# Nanobody substitutions against the ribonuclease VapC

The target, ribonuclease VapC from the Terrabacteria group (possibly one domain of the protein): MKFLVDTSVLVDHLRGDARATKLLSELFRSDEVIGSVMSRTEIRAGMRAAEKRGTERLLNTLTWIPVDVEIADRAGELARRYRTSHPSLDTVDYVIAATVVVNEVAFYTRNVKHFPMIKGLRDAYSTSV

The starting nanobody (VHH): QVQLVESGGGSVQAGGSLRLSCAASGNIRNIKVMGWFRQAPGKEREGVAALYTDDGSTYYADSVKGRFTVSLDNAKNTVYLQMNSLKPEDTALYYCAAIEVYLSPGEFNARSFVYWGQGTQVTVSA

The predicted pose of the binder on its target:
């Protein structure tokens, strides 16, 4: 089974959080690690010049899922369902969630409250691989 | 799993040289960083040197720069630590370590590594 990690886990790793680093190592050992291109966008937007080489190394090890029409449509459906009850969620959250659902992958995030549409989700570091 | 076996430790007088070896075996295809750590009695394990497998770039702790060299022999799956101009303060148990994800610049600490060897002793007498 492939593993999708979101921006929160990737950024924690880039900032030297050993829990994120250990998780990513375990996932890379087991199977392919994937991300949404939206997370790639967020990481590049927040990258400082001094972080460029380390960031490029990390990004080059993942497989990146584009936002195609199926994912875009599913994200729109999720947004209509959740925007009243969860007004703080944004398009990136919905696109990531849609990517998880459409591709039927395991999902790892620190931001559990951003993903109410994914049931049974626990903090990435409280779950063993 | 990945297995790491160190060798090459021993006793040497100050100013001398030693070469440590770390043979890696098992599922090593995905290893992204290999490095050396050391632990003196009563101290925390500290990073010494690391090698990044994508381009062969290296990292060295300030205390060993210019004296130690890390290298990799891909044909033998063996990483080396060449230690020159040894000082009594280099006395420690030396560990090889490895991990399947690239580490952030400057985040070379023991908590970030998954695979460890059992260690080889280096003793430098005055």
């Amino acid at each position: 089974m492939k593993f999708l990690v979101d921006t929160s886990v990737l950024v924690d790793h880039l900032r030297g959080d050993a829990r994120a680093t250990k998780l990513l190592s375990e996932l890379f050992r087991s199977d392919e690690v994937i991300g949404s291109v939206m997370s790639r966008t967020e990481i590049r937007a927040g990258m400082r010049a001094a972080e460029k080489r380390g960031t490029e190394r990390l990004l080059n090890t993942l497989t990146w899922i584009p936002v195609d029409v199926e994912i875009a449509d599913r994200a729109g459906e999720l947004a209509r369902r959740y925007r009243t009850s969860h007004p703080s969620l944004d398009t990136v959250d919905y696109v990531i969630a849609a990517t998880v659902v459409v591709n039927e992958v395991a999902f790892y995030t620190r931001n559990v409250k951003h993903f109410p549409m994914i049931k049974g989700l626990r903090d990435a570091y409280s779950t063993s691989v | 799993q990945v297995q790491l076996v160190e060798s090459g430790g021993g006793s040497v007088q100050a100013g001398g040289s030693l070469r440590l070896s770390c043979a890696a075996s098992g599922n090593i295809r995905n290893i992204k960083v290999m490095g050396w750590f050391r632990q003196a009695p009563g101290k925390e394990r500290e990073g010494v040197a690391a090698l990044y497998t994508d381009d062969g770039s290296t990292y060295y702790a300030d205390s060993v720069k210019g004296r130690f060299t890390v290298s990799l022999d891909n044909a033998k799956n063996t990483v080396y630590l060449q230690m020159n101009s040894l000082k009594p303060e280099d006395t420690a148990l030396y560990y090889c370590a490895a991990i399947e994800v690239y580490l952030s610049p400057g985040e070379f600490n023991a908590r970030s590594f998954v695979y460890w060897g059992q260690g080889t002793q280096v003793t430098v007498s005055a």

The site was a mostly helical surface. The nanobody's CDR3 lay against target H13 through R29 and reached R57 and T61, while CDR2 faced target R53 and R57. Residues are numbered sequentially along each chain, not by an antibody scheme. Every structure and binding outcome here was computed, and none was measured. Each mutant was compared with the working design, meaning the best one up to that point.

## The edge of CDR3

E107→Y in the nanobody underperformed the starting design in silico. The glutamate had rested against target G16, and the mutant could not be placed on the target with confidence. A bulky ring may have fitted poorly beside that loop, but the contacts did not establish a cause.

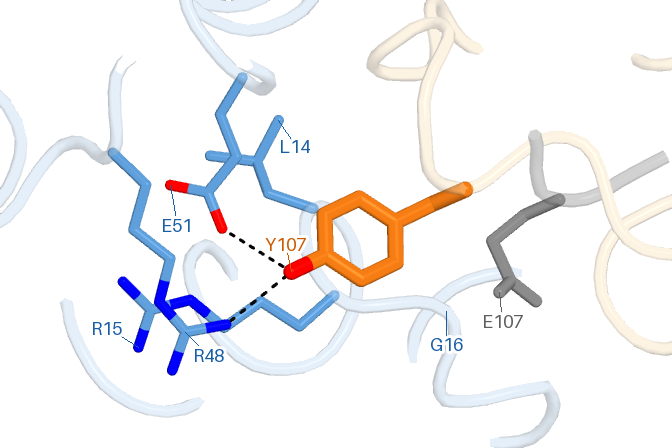
E107→Y near target L14, R15, G16, R48 and E51, with the old side chain in gray, the new one in orange and target residues in blue. Here and below, any dashes link polar atoms that lie close in one sampled model; the discussion ignores those that don't recur across predictions.

S112→N was predicted to be tolerated, with no real change in binding. The nanobody's serine had only grazed target T21, and asparagine brushed A18 and T21. The amide offered more hydrogen-bonding groups but apparently engaged no partner, so serine stayed.

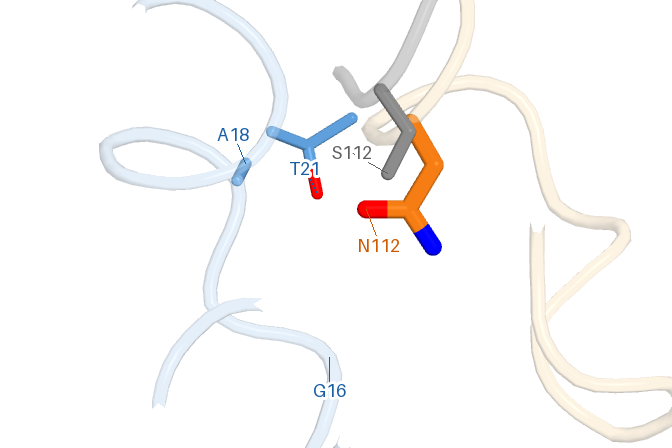
S112→N beside target G16, A18 and T21.

## CDR2 and CDR3 around target R57

D55→G made a poorer predicted binder. This CDR2 aspartate had formed salt bridges with target R53 and R57, and without it the model found no reliable binding mode. Glycine removes the charge and loosens the backbone, either of which could have hurt a loop facing arginines.

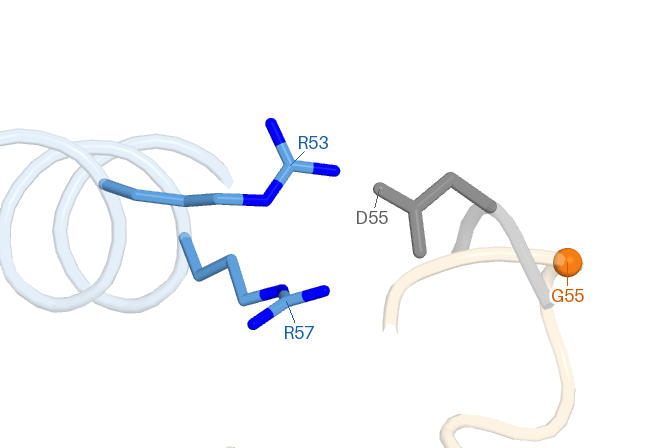
D55→G, laid onto the earlier design's pose, with target R53 and R57.

Next door, D54→Q was expected to reduce affinity. The nanobody's D54 had both lain against target R57 and paired with its charge, whereas the mutant's placement was uncertain. Glutamine can hydrogen-bond to arginine, but it is neutral and longer, so it was probably a weak replacement for the carboxylate.

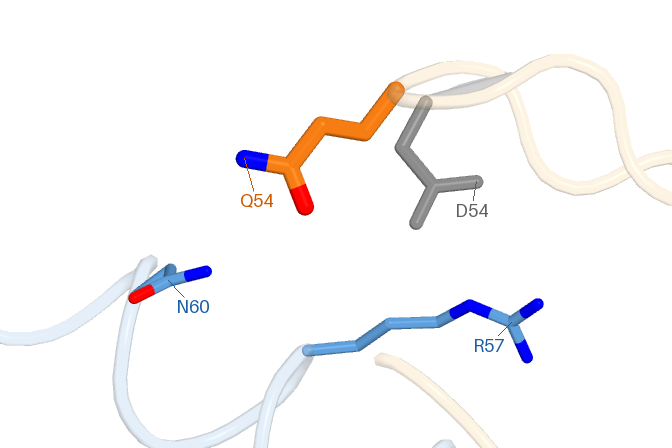
D54→Q near target R57 and N60.

Y102→D in CDR3 was predicted to be damaging. The tyrosine had hydrogen-bonded to target H13 through its backbone while packing against R57 and T61. No dependable complex emerged with aspartate. An acid might seem a natural partner for R57, but this position seemed to need a broad side chain that could lie along the helix.

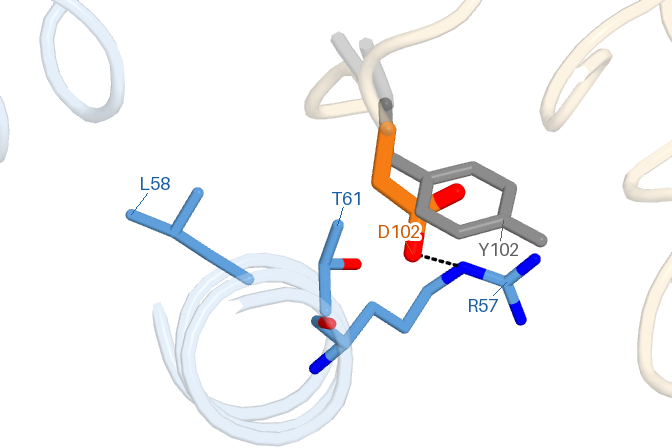
Y102→D with target R57, L58 and T61.

D55→E also underperformed in silico. It kept the charge that had linked the nanobody to target R53 and R57, yet the model could not settle on a pose. Together with the glycine result, this suggested that charge alone was insufficient and that aspartate's shorter reach or backbone preferences mattered.

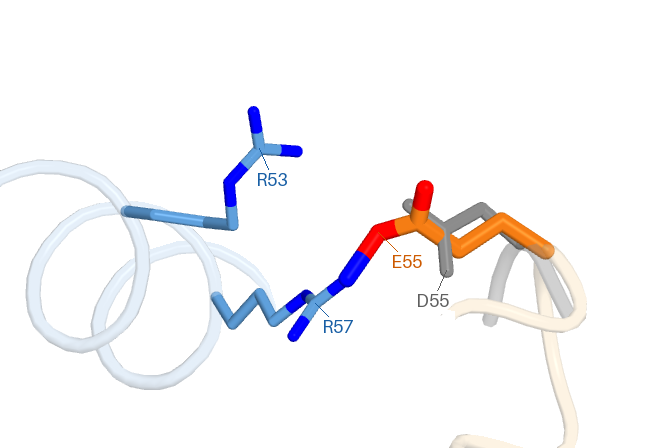
D55→E facing target R53 and R57.

## CDR3 along the helices and the G16 loop

I99→A was a poorer predicted binder. The nanobody's isoleucine had packed against target S25, and the alanine mutant had no trustworthy pose. Cutting back to a methyl group may have removed that packing or the support that a branched residue gives the base of CDR3.

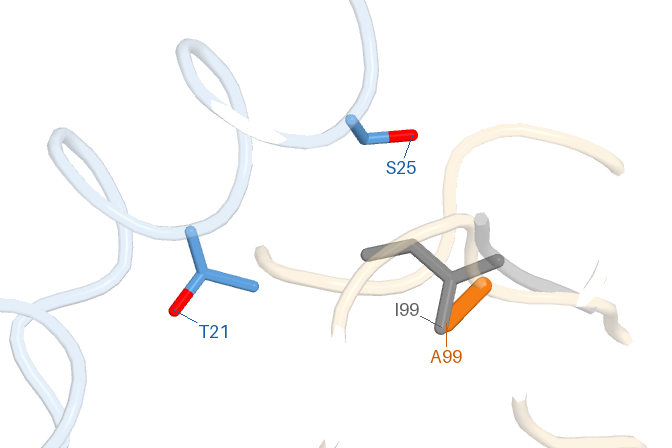
I99→A, laid onto the earlier design's pose, with target T21 and S25.

S104→N outperformed the starting design in silico by a wide margin. The nanobody's serine had touched target L14 and hydrogen-bonded to its backbone. Asparagine kept that bond, added one to the backbone of T55, and packed against E51 and G54. Nanobody Y102 also gained contact with target L58.

An amide can both donate and accept hydrogen bonds, and here it was long enough to link two separate stretches of the target. That bridging plausibly seated CDR3 more firmly. This mutant became the working design.

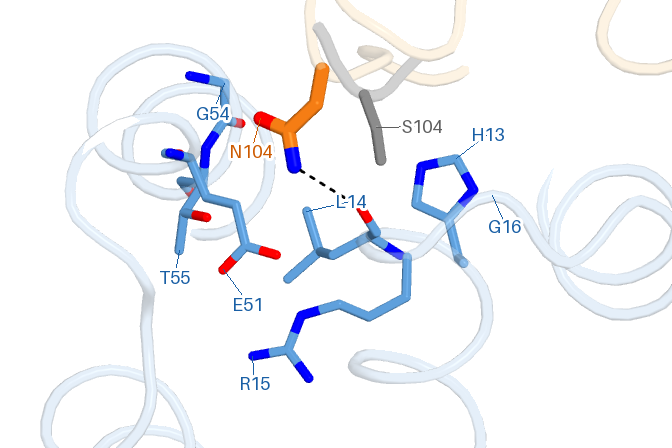
S104→N among target H13, L14, R15, G16, E51, G54 and T55.

S112→Q was predicted to be advantageous on that background. Where serine had hardly reached target T21, glutamine hydrogen-bonded to T21 and to the backbone of H13, and packed against G16 and T21. Nanobody E107 lost its contact with G16, but the overall result was still favorable.

Glutamine's extra methylene probably delivered the amide to partners that asparagine had missed, although asparagine had been tried before position 104 changed. The working design now carried N104 and Q112.

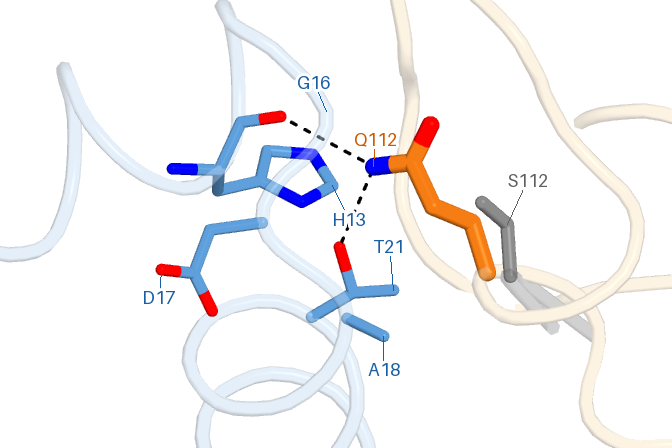
S112→Q with target H13, G16, D17, A18 and T21.

## The center and flanks of CDR3

V101→R was expected to reduce affinity sharply. The nanobody's valine had nestled among target H13, L24, S25 and F28, and arginine left the model without a convincing complex. A long, charged side chain was probably too large for this partly hydrophobic hollow and costly to remove from water.

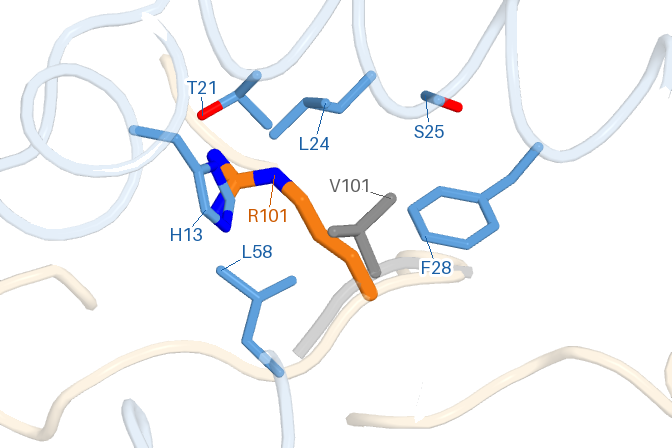
V101→R, laid onto the earlier design's pose, with target H13, T21, L24, S25, F28 and L58.

Y102→P underperformed the working design in silico. Proline kept the backbone hydrogen bond to target H13 and the packing against R57 and L58, but it did not reach T61. Nanobody I99 picked up contact with T21, which did not compensate. As with aspartate, the loss of the large ring was a likely cause, and proline may also have strained the loop.

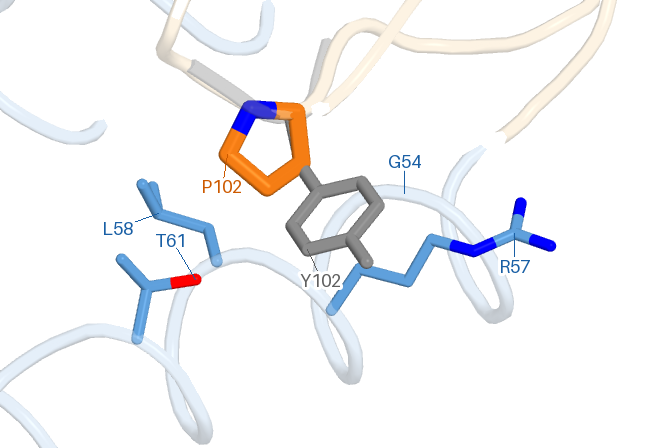
Y102→P beside target G54, R57, L58 and T61.

R111→I was predicted to be damaging. The nanobody's arginine had only skimmed target A18 and K22, while isoleucine packed properly against A18. Meanwhile, nanobody V101 lost its contact with target S25. The new contact at the rim may therefore have come at the expense of the central fit.

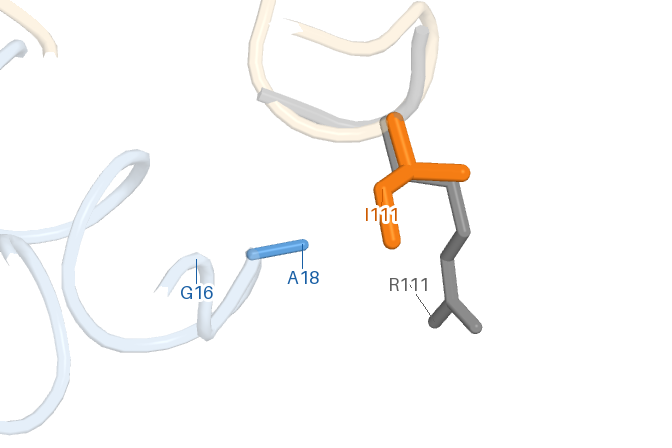
R111→I near target G16 and A18.

V101→Y made a much poorer predicted binder. Valine's contacts with target H13, L24, S25 and F28 gave way to a complex that could not be modelled with confidence. Tyrosine is uncharged and might have looked like a partner for F28, so its result alongside arginine's pointed to size as the shared problem.

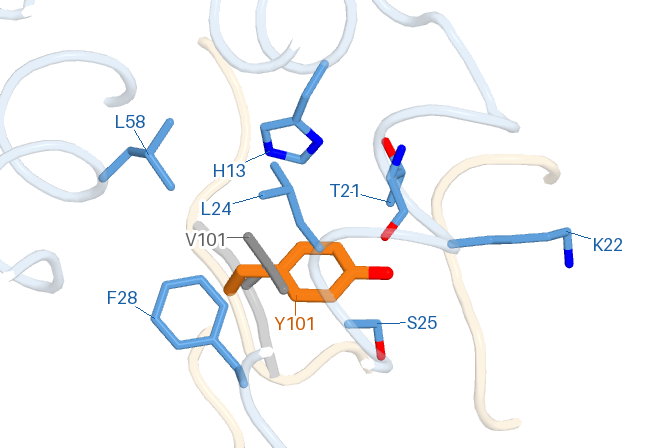
V101→Y, laid onto the earlier design's pose, with target H13, T21, K22, L24, S25, F28 and L58.

I99→V was expected to enhance affinity. In the working design, the nanobody's isoleucine made only glancing contact with target T21, and valine lightly touched T21 and S25. Over in CDR2, S57 gained a hydrogen bond to target R53.

Such faint local contacts did not explain the gain well. One reading, consistent with the alanine result, was that the position needed a branched side chain and that the smaller valine let the nanobody settle better. V99 joined N104 and Q112 in the working design.

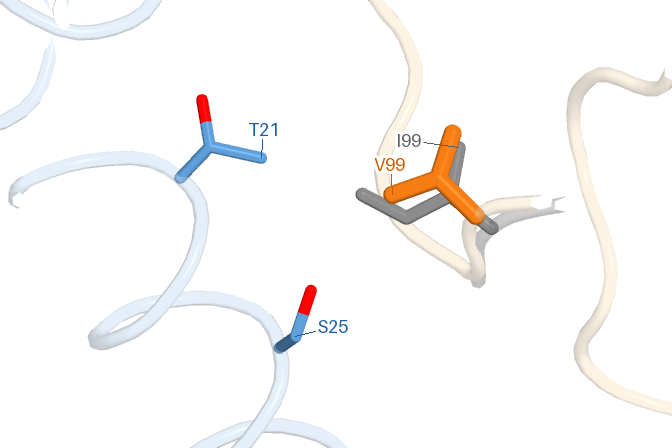
I99→V with target T21 and S25.

Y102→P, tried again with V99 present, was predicted to be severely damaging. Proline again retained the backbone bond to target H13 and contact with R57 and L58 while giving up T61. In CDR2, S57 gained a hydrogen bond to target R57, but Y52 lost its bond to the backbone of target G54. The disturbance thus seemed to extend beyond CDR3, though the contacts did not fully explain the larger penalty.

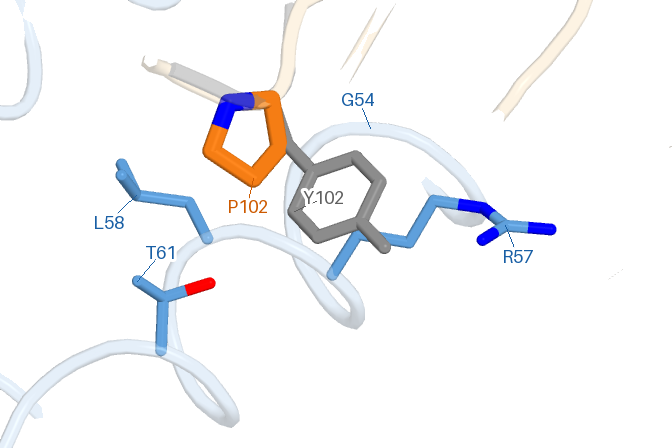
Y102→P in the V99 background, with target G54, R57, L58 and T61.

R111→A left predicted binding essentially unchanged. Both side chains made only marginal contact with target A18. Elsewhere, nanobody S57 gained a hydrogen bond to target R57, while Y52 lost its bond to G54, Y59 its bond to R53, and Y102 its packing on L58.

Those shifts cost nothing overall, a reason for caution about blaming any single lost contact. The arginine itself appeared dispensable, which suggested that isoleucine's earlier penalty came from its own shape. R111 was retained.

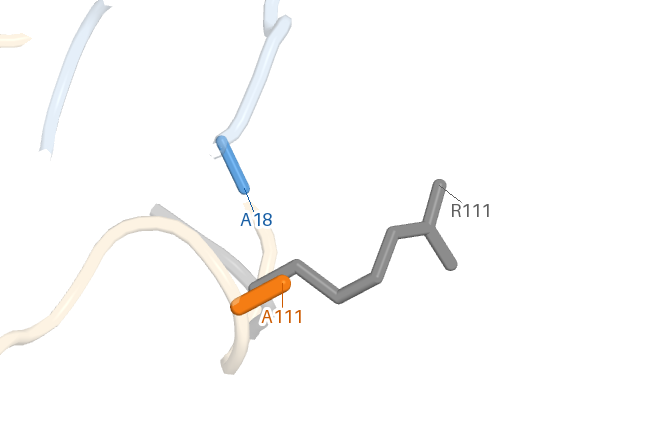
R111→A next to target A18.

E107→Y, repeated on the current working design, underperformed in silico. The nanobody's glutamate by then had no stable contact with the target. Tyrosine packed against target R15, G16 and E51 and hydrogen-bonded to R48 and E51. In CDR2, S57 gained a bond to target R57, while Y52 and Y59 lost theirs to G54 and R53.

The same CDR2 changes had accompanied the neutral alanine mutant, so the contacts did not account for this result. Losing a negative charge near an arginine-rich surface could have contributed both times that tyrosine was tried.

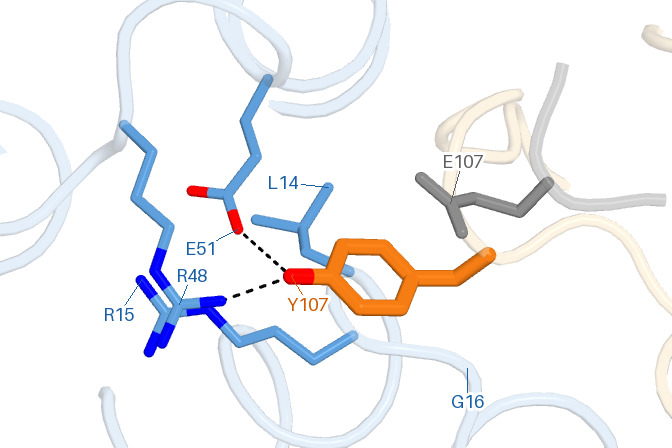
E107→Y in the later background, with target L14, R15, G16, R48 and E51.

## The interface as a whole

The best design carried I99→V, S104→N and S112→Q. It was a far better predicted binder than the starting nanobody, and its interface was modelled with confidence.

Its sequence: QVQLVESGGGSVQAGGSLRLSCAASGNIRNIKVMGWFRQAPGKEREGVAALYTDDGSTYYADSVKGRFTVSLDNAKNTVYLQMNSLKPEDTALYYCAAVEVYLNPGEFNARQFVYWGQGTQVTVSA

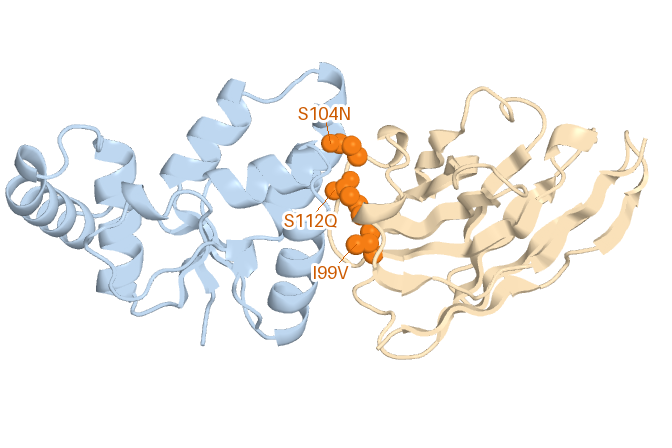
The whole final complex, with the target in pale blue, the nanobody in pale orange and the side chains that differ from the start as orange spheres.

At the center, the predictions favored a compact hydrophobic residue at nanobody position 101, where valine fitted among target H13, L24, S25 and F28. Beside it they favored tyrosine at 102, spread across target R57, L58 and T61. Valine was the preferred residue at 99, seemingly for fit more than direct contact.

Around that core, they favored amides of suitable length: asparagine at 104 for the target's L14 backbone, and glutamine at 112 for T21 and the H13 backbone. The target's arginines were best met by aspartates at 54 and 55, both paired with R57. Nanobody S57 and Y59 bonded to target R53, E100 and Y115 to R29, Y52 to the G54 backbone, and N109 to the G16 backbone, though none of these supporting positions was varied.

The predictions argued most strongly against large residues at 101 and proline at 102. They also disfavored aspartate at 102, alanine at 99, and the tested replacements of either CDR2 aspartate. Extra contact at the rim was no guarantee of benefit, since tyrosine at 107 and isoleucine at 111 both touched more of the target and still lowered predicted affinity.